Changing a nanobody against a sea cucumber DUF1918 protein

The target is the DUF1918 domain-containing protein of Holothuria leucospilota: MDDYSSVKPGMLVAVHCEEKEGRPFIGEVVEKNDDGDIKVQWLKGSWKGIWRHWVVKKQKYTSHIPVKSLILWDFSLTSKGKLKAKTIVELKEKYEELDEQAKNC

The starting nanobody, numbered sequentially along its chain, is: QVQLVESGGGVVQPGRSLRLSCAASGSISRVGPMGWYRQAPGKQRELVASIGRSGRYTNYADSVKGRFTISRDNSKNTMYLQMNSLKPEDTAVYYCYARVYFIYSEDDVDEYIYWGQGTQVTVSS

Predicted structure:
């Protein structure tokens, strides 16, 4: 049971992607609509690297996504802009659980 | 150093039950996914069951579905395999494994896979 009502602008969120790219998909919530969609500004980084807002042709890279696609929210980066170790563990465990569920189907 | 210790193996008649345990010990930040493999003489090691950290997501080999149940108690870093309706073809050495995380600082973490030494399960009349 997931309570998406707690998702608010300014929060960092992580999104599940079925494609294996070797890094998590992380964004910052810019806008939350009543229709179950959110606008996120994507970050670019890696599991142990520095995360920065993703800019394409001098514009912030944003998307509208369903809030139900979120696997984690309301976490923060370290002062150096890296994922916290506890966040890395939690994300890896959530990805593994989702992969195991797909196998059982 | 982390050690996984299996227990609960033995010799039983067909149709009976056994309960295996696997306890992780040592200086551990977090035990993640865990599971059981088995290897019968002359066969390749095969996955029997696995379980995620939350205990909500489990996976079973087709040959044991409905007979075996995996569970875990995170307060003891221990995983269990309840094996019901045992058959001679379940005879094997059962090995537990766990992914273990080591958190060294706010942004420094490692992960490793550990294996137990194995426990023998023999099902024969």

All structures and binding outcomes here are computed predictions, not measurements.

The first candidate makes Gly52Lys in CDR2, where glycine only grazes the target's Glu97. Adding this change should leave binding about the same. The lysine forms a salt bridge with target Glu100, but binder Thr58 loses a backbone hydrogen bond, which may offset the gain. The starting design remains the baseline.

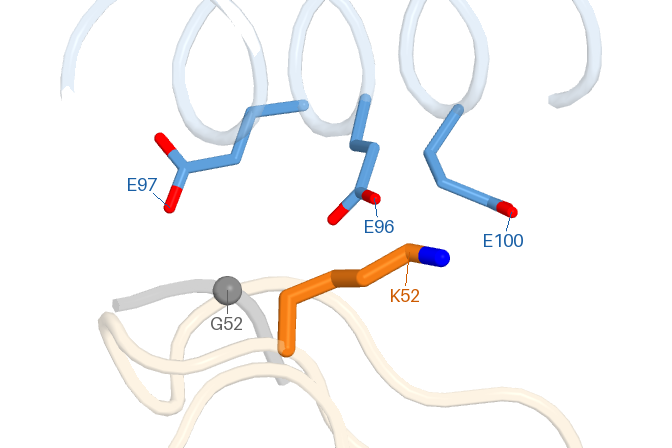
Gly52Lys beside target Glu96, Glu97 and Glu100, with the old side chain gray, the new one orange and target residues blue. Dashes in these pictures mark polar contacts in a single prediction; the text goes by what most predictions agree on, which may be fewer bonds.

Glu111Trp replaces a CDR3 residue that makes a salt bridge with the target's Lys92. In its presence, predicted binding appears enhanced. The ring lies against target Trp47, Lys48, Ile88 and Lys92, probably burying enough nonpolar surface, including the lysines' carbon chains, to outweigh the lost charge pair. This becomes the baseline.

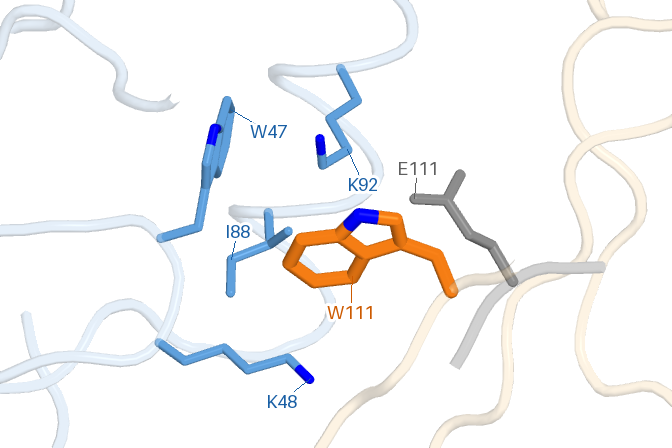
Glu111Trp with target Trp47, Lys48, Ile88 and Lys92.

Consider Gly52Tyr, Tyr57Asn and Glu106Phe. Gly52 has no steady contact, Tyr57 rests on target Glu97, and Glu106 touches target Thr78, Lys84 and Ala85, forming a salt bridge with the lysine. The set is predicted to worsen binding. Tyr52 reaches target Glu96, Glu97 and Glu100, Asn57 trades its packing for a hydrogen bond to target Gln101, and Phe106 loses the salt bridge. Either loss could be responsible.

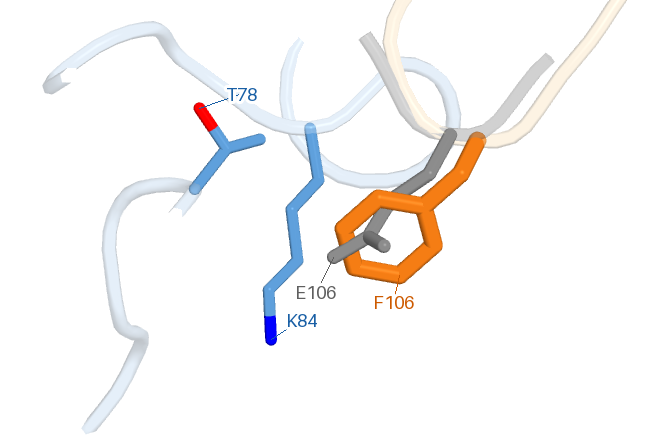
Glu106Phe with target Thr78 and Lys84.

Next come Arg30Leu and Pro33Lys in CDR1, with Arg53Tyr in CDR2. On the target, Arg30 touches Val89 and pairs with Glu93, Pro33 meets Glu96, and Arg53 meets Glu93. This binder is a stronger predicted hit and becomes the baseline. Leu30 keeps the valine contact, Lys33 forms a salt bridge with Glu96, and Tyr53 covers Glu93 while gaining a backbone hydrogen bond to Glu97. Binder Arg99 and Tyr101 also bond to Glu93. The acidic helix seems better matched, though no single change can take the credit.

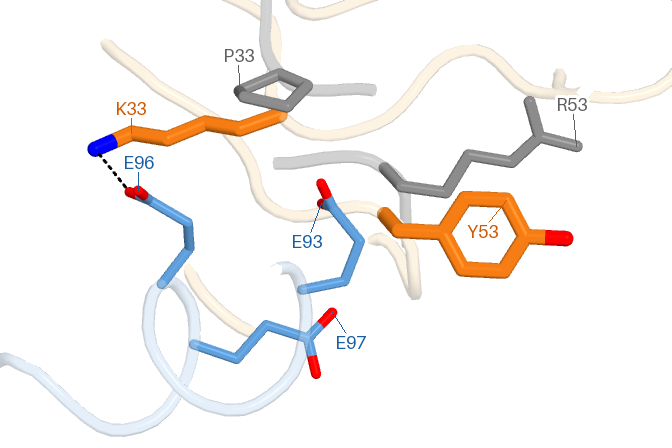
Pro33Lys and Arg53Tyr with target Glu93, Glu96 and Glu97.

Gly32Ile, Tyr57Trp and Glu106Ile alter residues that respectively skim target Glu93, rest on Glu97, and contact Thr78, Lys84 and Ala85. Should they be made, predicted recognition deteriorates sharply. No reliable bound arrangement emerges, so contacts cannot identify the cause.

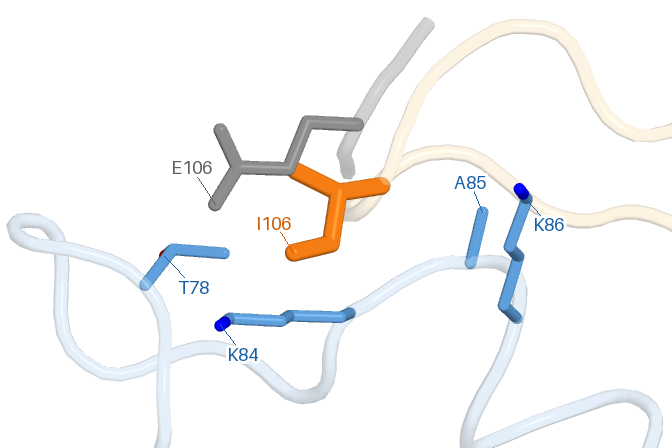
Glu106Ile, with the variant laid onto the earlier design's pose, near target Thr78, Lys84, Ala85 and Lys86.

Tyr101Leu, Ile103Val and Asp110Asn all fall in CDR3. On the target, Tyr101 covers Val89, Lys92 and Glu93, Ile103 covers Ala85 and Val89, and Asp110 pairs with Lys48. Adding these changes should make binding much weaker. The model finds no convincing placement. Shrinking two packing residues while removing a charge may simply cost too much.

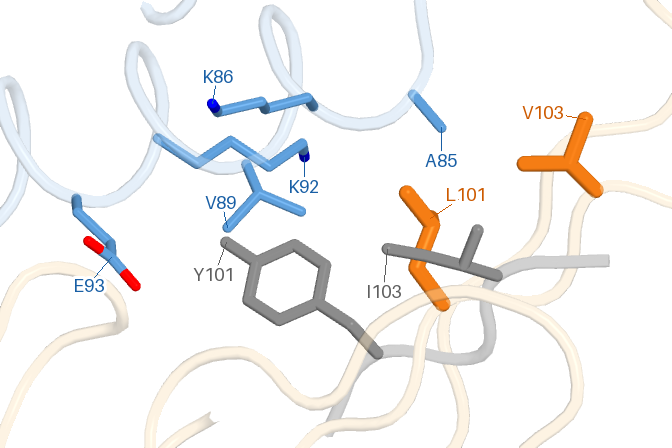
Tyr101Leu and Ile103Val with target Ala85, Lys86, Val89, Lys92 and Glu93.

Ser54Thr changes a serine that hydrogen bonds to target Glu97. With it, predicted binding appears essentially unaffected, and the baseline stays. Threonine only brushes Glu97, and binder Tyr53 and Arg99 lose contacts with target Glu93. The contacts do not explain why this costs so little.

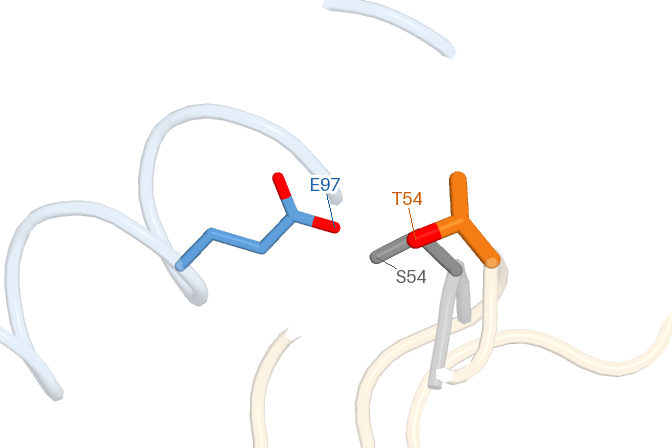
Ser54Thr with target Glu97.

Consider Leu30Arg, Arg56Ser and Trp111Glu. Leu30 touches target Val89, Arg56 has no steady partner, and Trp111 lies against target Trp47, Lys48, Ile88 and Lys92. The combination tends to leave predicted binding alone and is not kept. Arg30 still meets Val89, Ser56 stays free, and Glu111 regains its salt bridge with Lys92. Since tryptophan helped earlier, either the other changes compensate or its benefit depends on context.

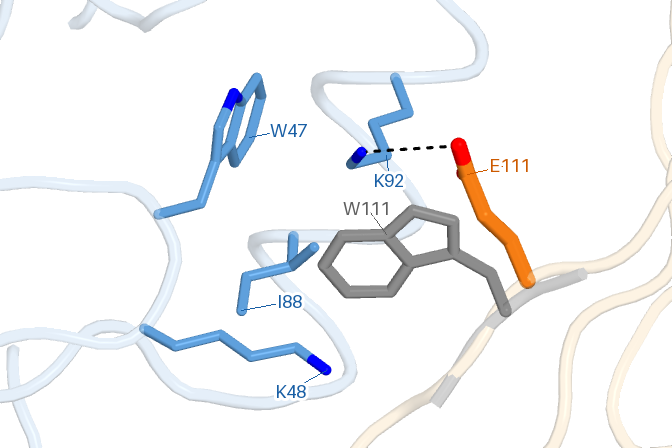
Trp111Glu with target Trp47, Lys48, Ile88 and Lys92.

Gly32Asn, Ser54Asn and Trp111Phe replace the glycine near target Glu93, the serine bonded to target Glu97, and the ring beside target Trp47 and Ile88. This binder is a far weaker predicted hit, with no dependable pose. Positions 54 and 111 have tolerated other substitutions, so suspicion falls tentatively on position 32.

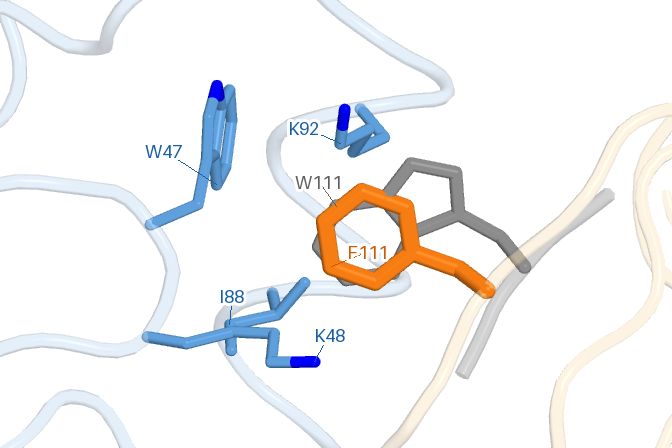
Trp111Phe with target Trp47, Lys48, Ile88 and Lys92.

Glu106Leu alters a residue that packs against target Thr78 and Lys84 and shares a backbone hydrogen bond with Ala85. Should it be made, recognition is expected to deteriorate. The binder shifts, leucine settles against target Lys48 and Ala85, and binder Lys33 loses its salt bridge with target Glu96. Glutamate seems to help position the binder, perhaps because it suits this lysine-rich loop better than a nonpolar group does.

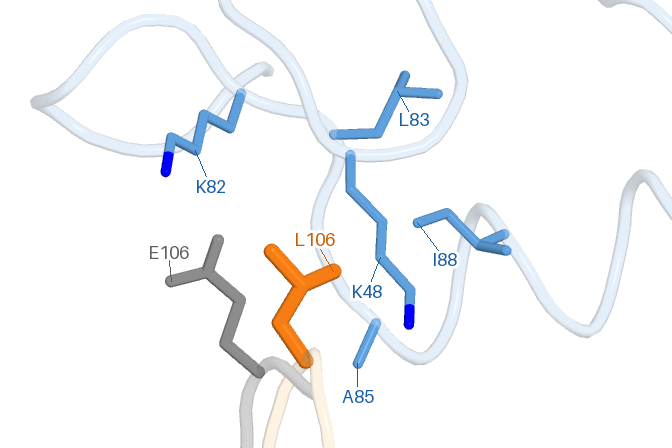
Glu106Leu, with the old binder laid onto the new pose, near target Lys48, Lys82, Leu83, Ala85 and Ile88.

Gly32Ser, Lys33Arg and Trp111Glu change the glycine near target Glu93, the lysine paired with target Glu96, and the ring spanning target Trp47, Lys48, Ile88 and Lys92. Adding them should make binding much weaker. Ser32 gains nothing, Arg33 moves its salt bridge to target Glu100, and Glu111 holds only Lys92. Binder Leu30 and Tyr53 also lose their packing, suggesting that a disturbed CDR1 loosens the fit.

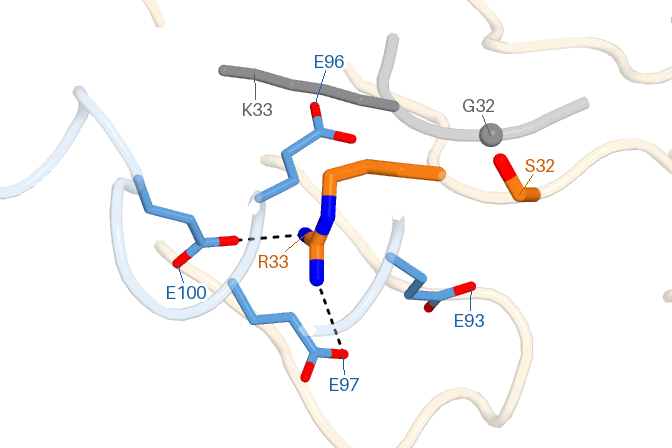
Lys33Arg and Gly32Ser with target Glu93, Glu96, Glu97 and Glu100.

Gly32Asn and Asp108Tyr replace residues that scarcely reach target Glu93 and Ala85, respectively. In their presence, predicted binding appears greatly diminished, and no trustworthy pose results. Every candidate replacing Gly32 has fared badly, though always alongside other changes. The loop may need glycine's small size or backbone freedom.

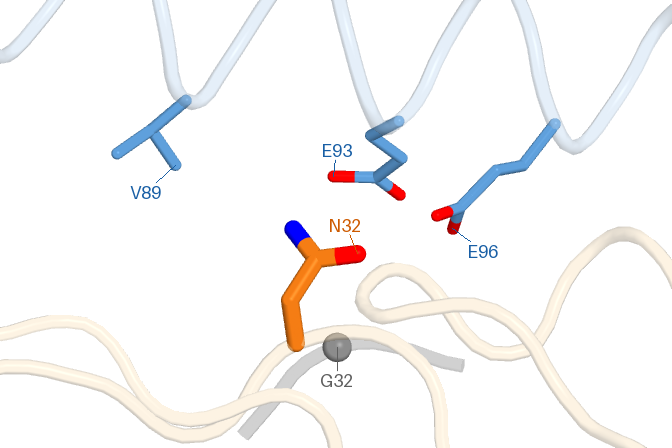
Gly32Asn with target Val89, Glu93 and Glu96.

Consider Arg56Tyr and Tyr57Lys, where Arg56 has no lasting contact and Tyr57 leans on target Glu97. The pair is predicted to improve binding and becomes the baseline. Tyr56 still has no steady partner, and Lys57 keeps the Glu97 contact. Moving positive charge toward the acidic helix might help, but no new salt bridge appears, and the contacts leave the gain unexplained.

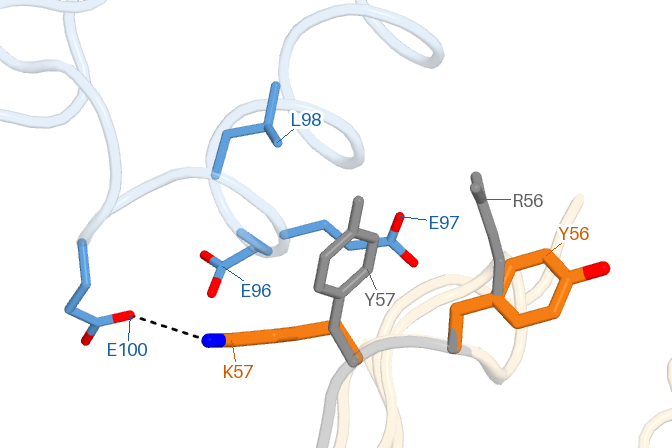
Tyr57Lys and Arg56Tyr with target Glu96, Glu97, Leu98 and Glu100.

Tyr101Arg and Asp107Glu follow. Tyr101 covers target Val89 and Lys92 and hydrogen bonds to Glu93, while Asp107 touches target Thr78 and Lys82. This binder is a much weaker predicted hit and cannot be placed with confidence. As with leucine earlier, losing the tyrosine's ring and hydroxyl is a plausible cause, though neither candidate isolates it.

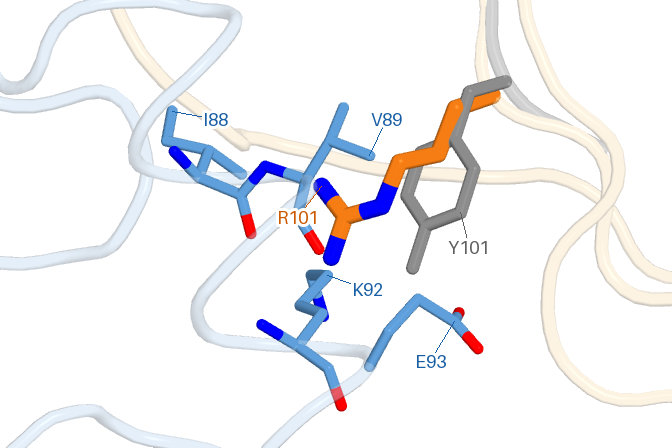
Tyr101Arg, with the variant laid onto the earlier design's pose, near target Ile88, Val89, Lys92 and Glu93.

Gly52Phe and Asp110Tyr replace a glycine just short of target Glu97 and an aspartate paired with target Lys48. Should both be made, predicted recognition deteriorates greatly. Tyr110 touches Lys48 without a salt bridge. Phe52 lies among target Glu93, Glu96, Glu97 and Glu100, and the backbone bonds of binder Tyr53 and Ser54 move from Glu97 to Glu93. A rigid ring may crowd a site where flexible lysine fits, and the lost charge pair may also matter.

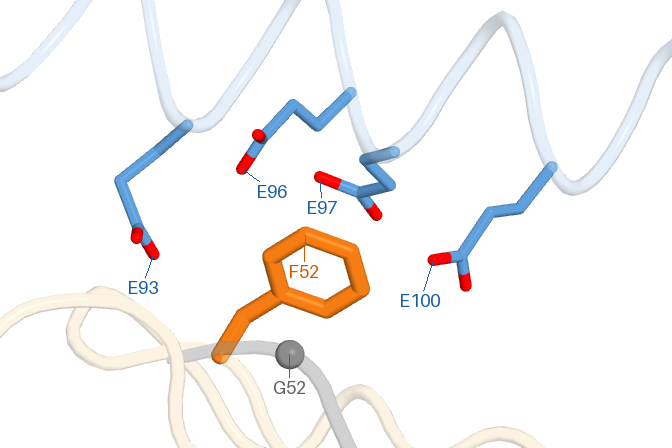
Gly52Phe with target Glu93, Glu96, Glu97 and Glu100.

Ser54Gly and Asp108Glu alter the serine bonded to target Glu97 and the aspartate grazing target Ala85. Adding them should make binding weaker. Gly54 loses contact, Glu108 gains none, and binder Tyr53 and Ile103 lose their respective holds on target Glu97 and Val89. Since threonine lost the serine's bonds at little cost, added loop flexibility or the change at 108 is the likelier cause.

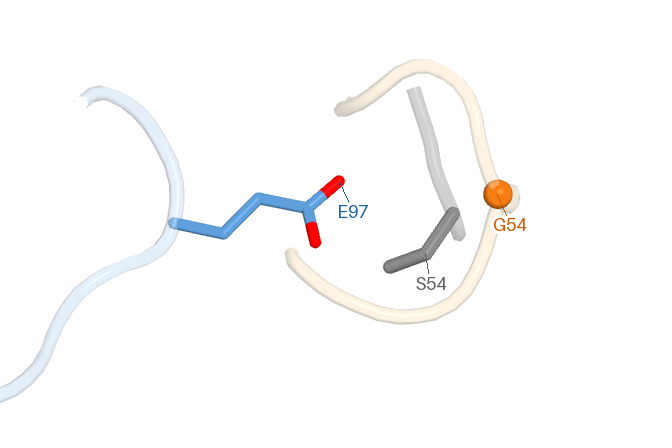
Ser54Gly with target Glu97.

The best design carries Arg30Leu, Pro33Lys, Arg53Tyr, Arg56Tyr, Tyr57Lys and Glu111Trp. It is predicted to bind far better than the start, with moderate confidence in the interface: QVQLVESGGGVVQPGRSLRLSCAASGSISLVGKMGWYRQAPGKQRELVASIGYSGYKTNYADSVKGRFTISRDNSKNTMYLQMNSLKPEDTAVYYCYARVYFIYSEDDVDWYIYWGQGTQVTVSS

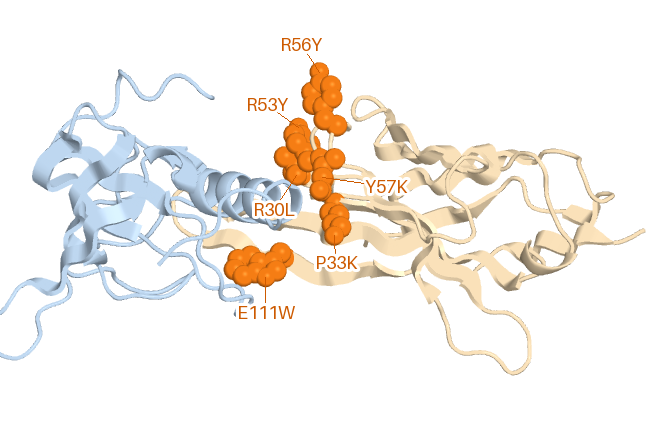
The whole final complex, with the target pale blue, the binder pale orange and side chains that differ from the start as orange spheres.

Against the target's acidic Glu93, Glu96 and Glu97, the predictions favor a binder with positive side chains at 33, 57 and 99, tyrosines at 53 and 101, and serine or threonine at 54. Along the target's Ala85, Ile88 and Val89, they favor nonpolar packing from binder Leu30, Ile103 and Val109, with Trp111 reaching across to target Trp47. Near the target's lysine-rich loops, they favor keeping binder Glu106, Asp107 and Asp110 acidic.

The predictions disfavor a nonpolar residue at binder position 106. Less certainly, because these changes never come alone, they also disfavor replacing Gly32 or Tyr101, placing an aromatic ring at 52, or removing the charge at 110.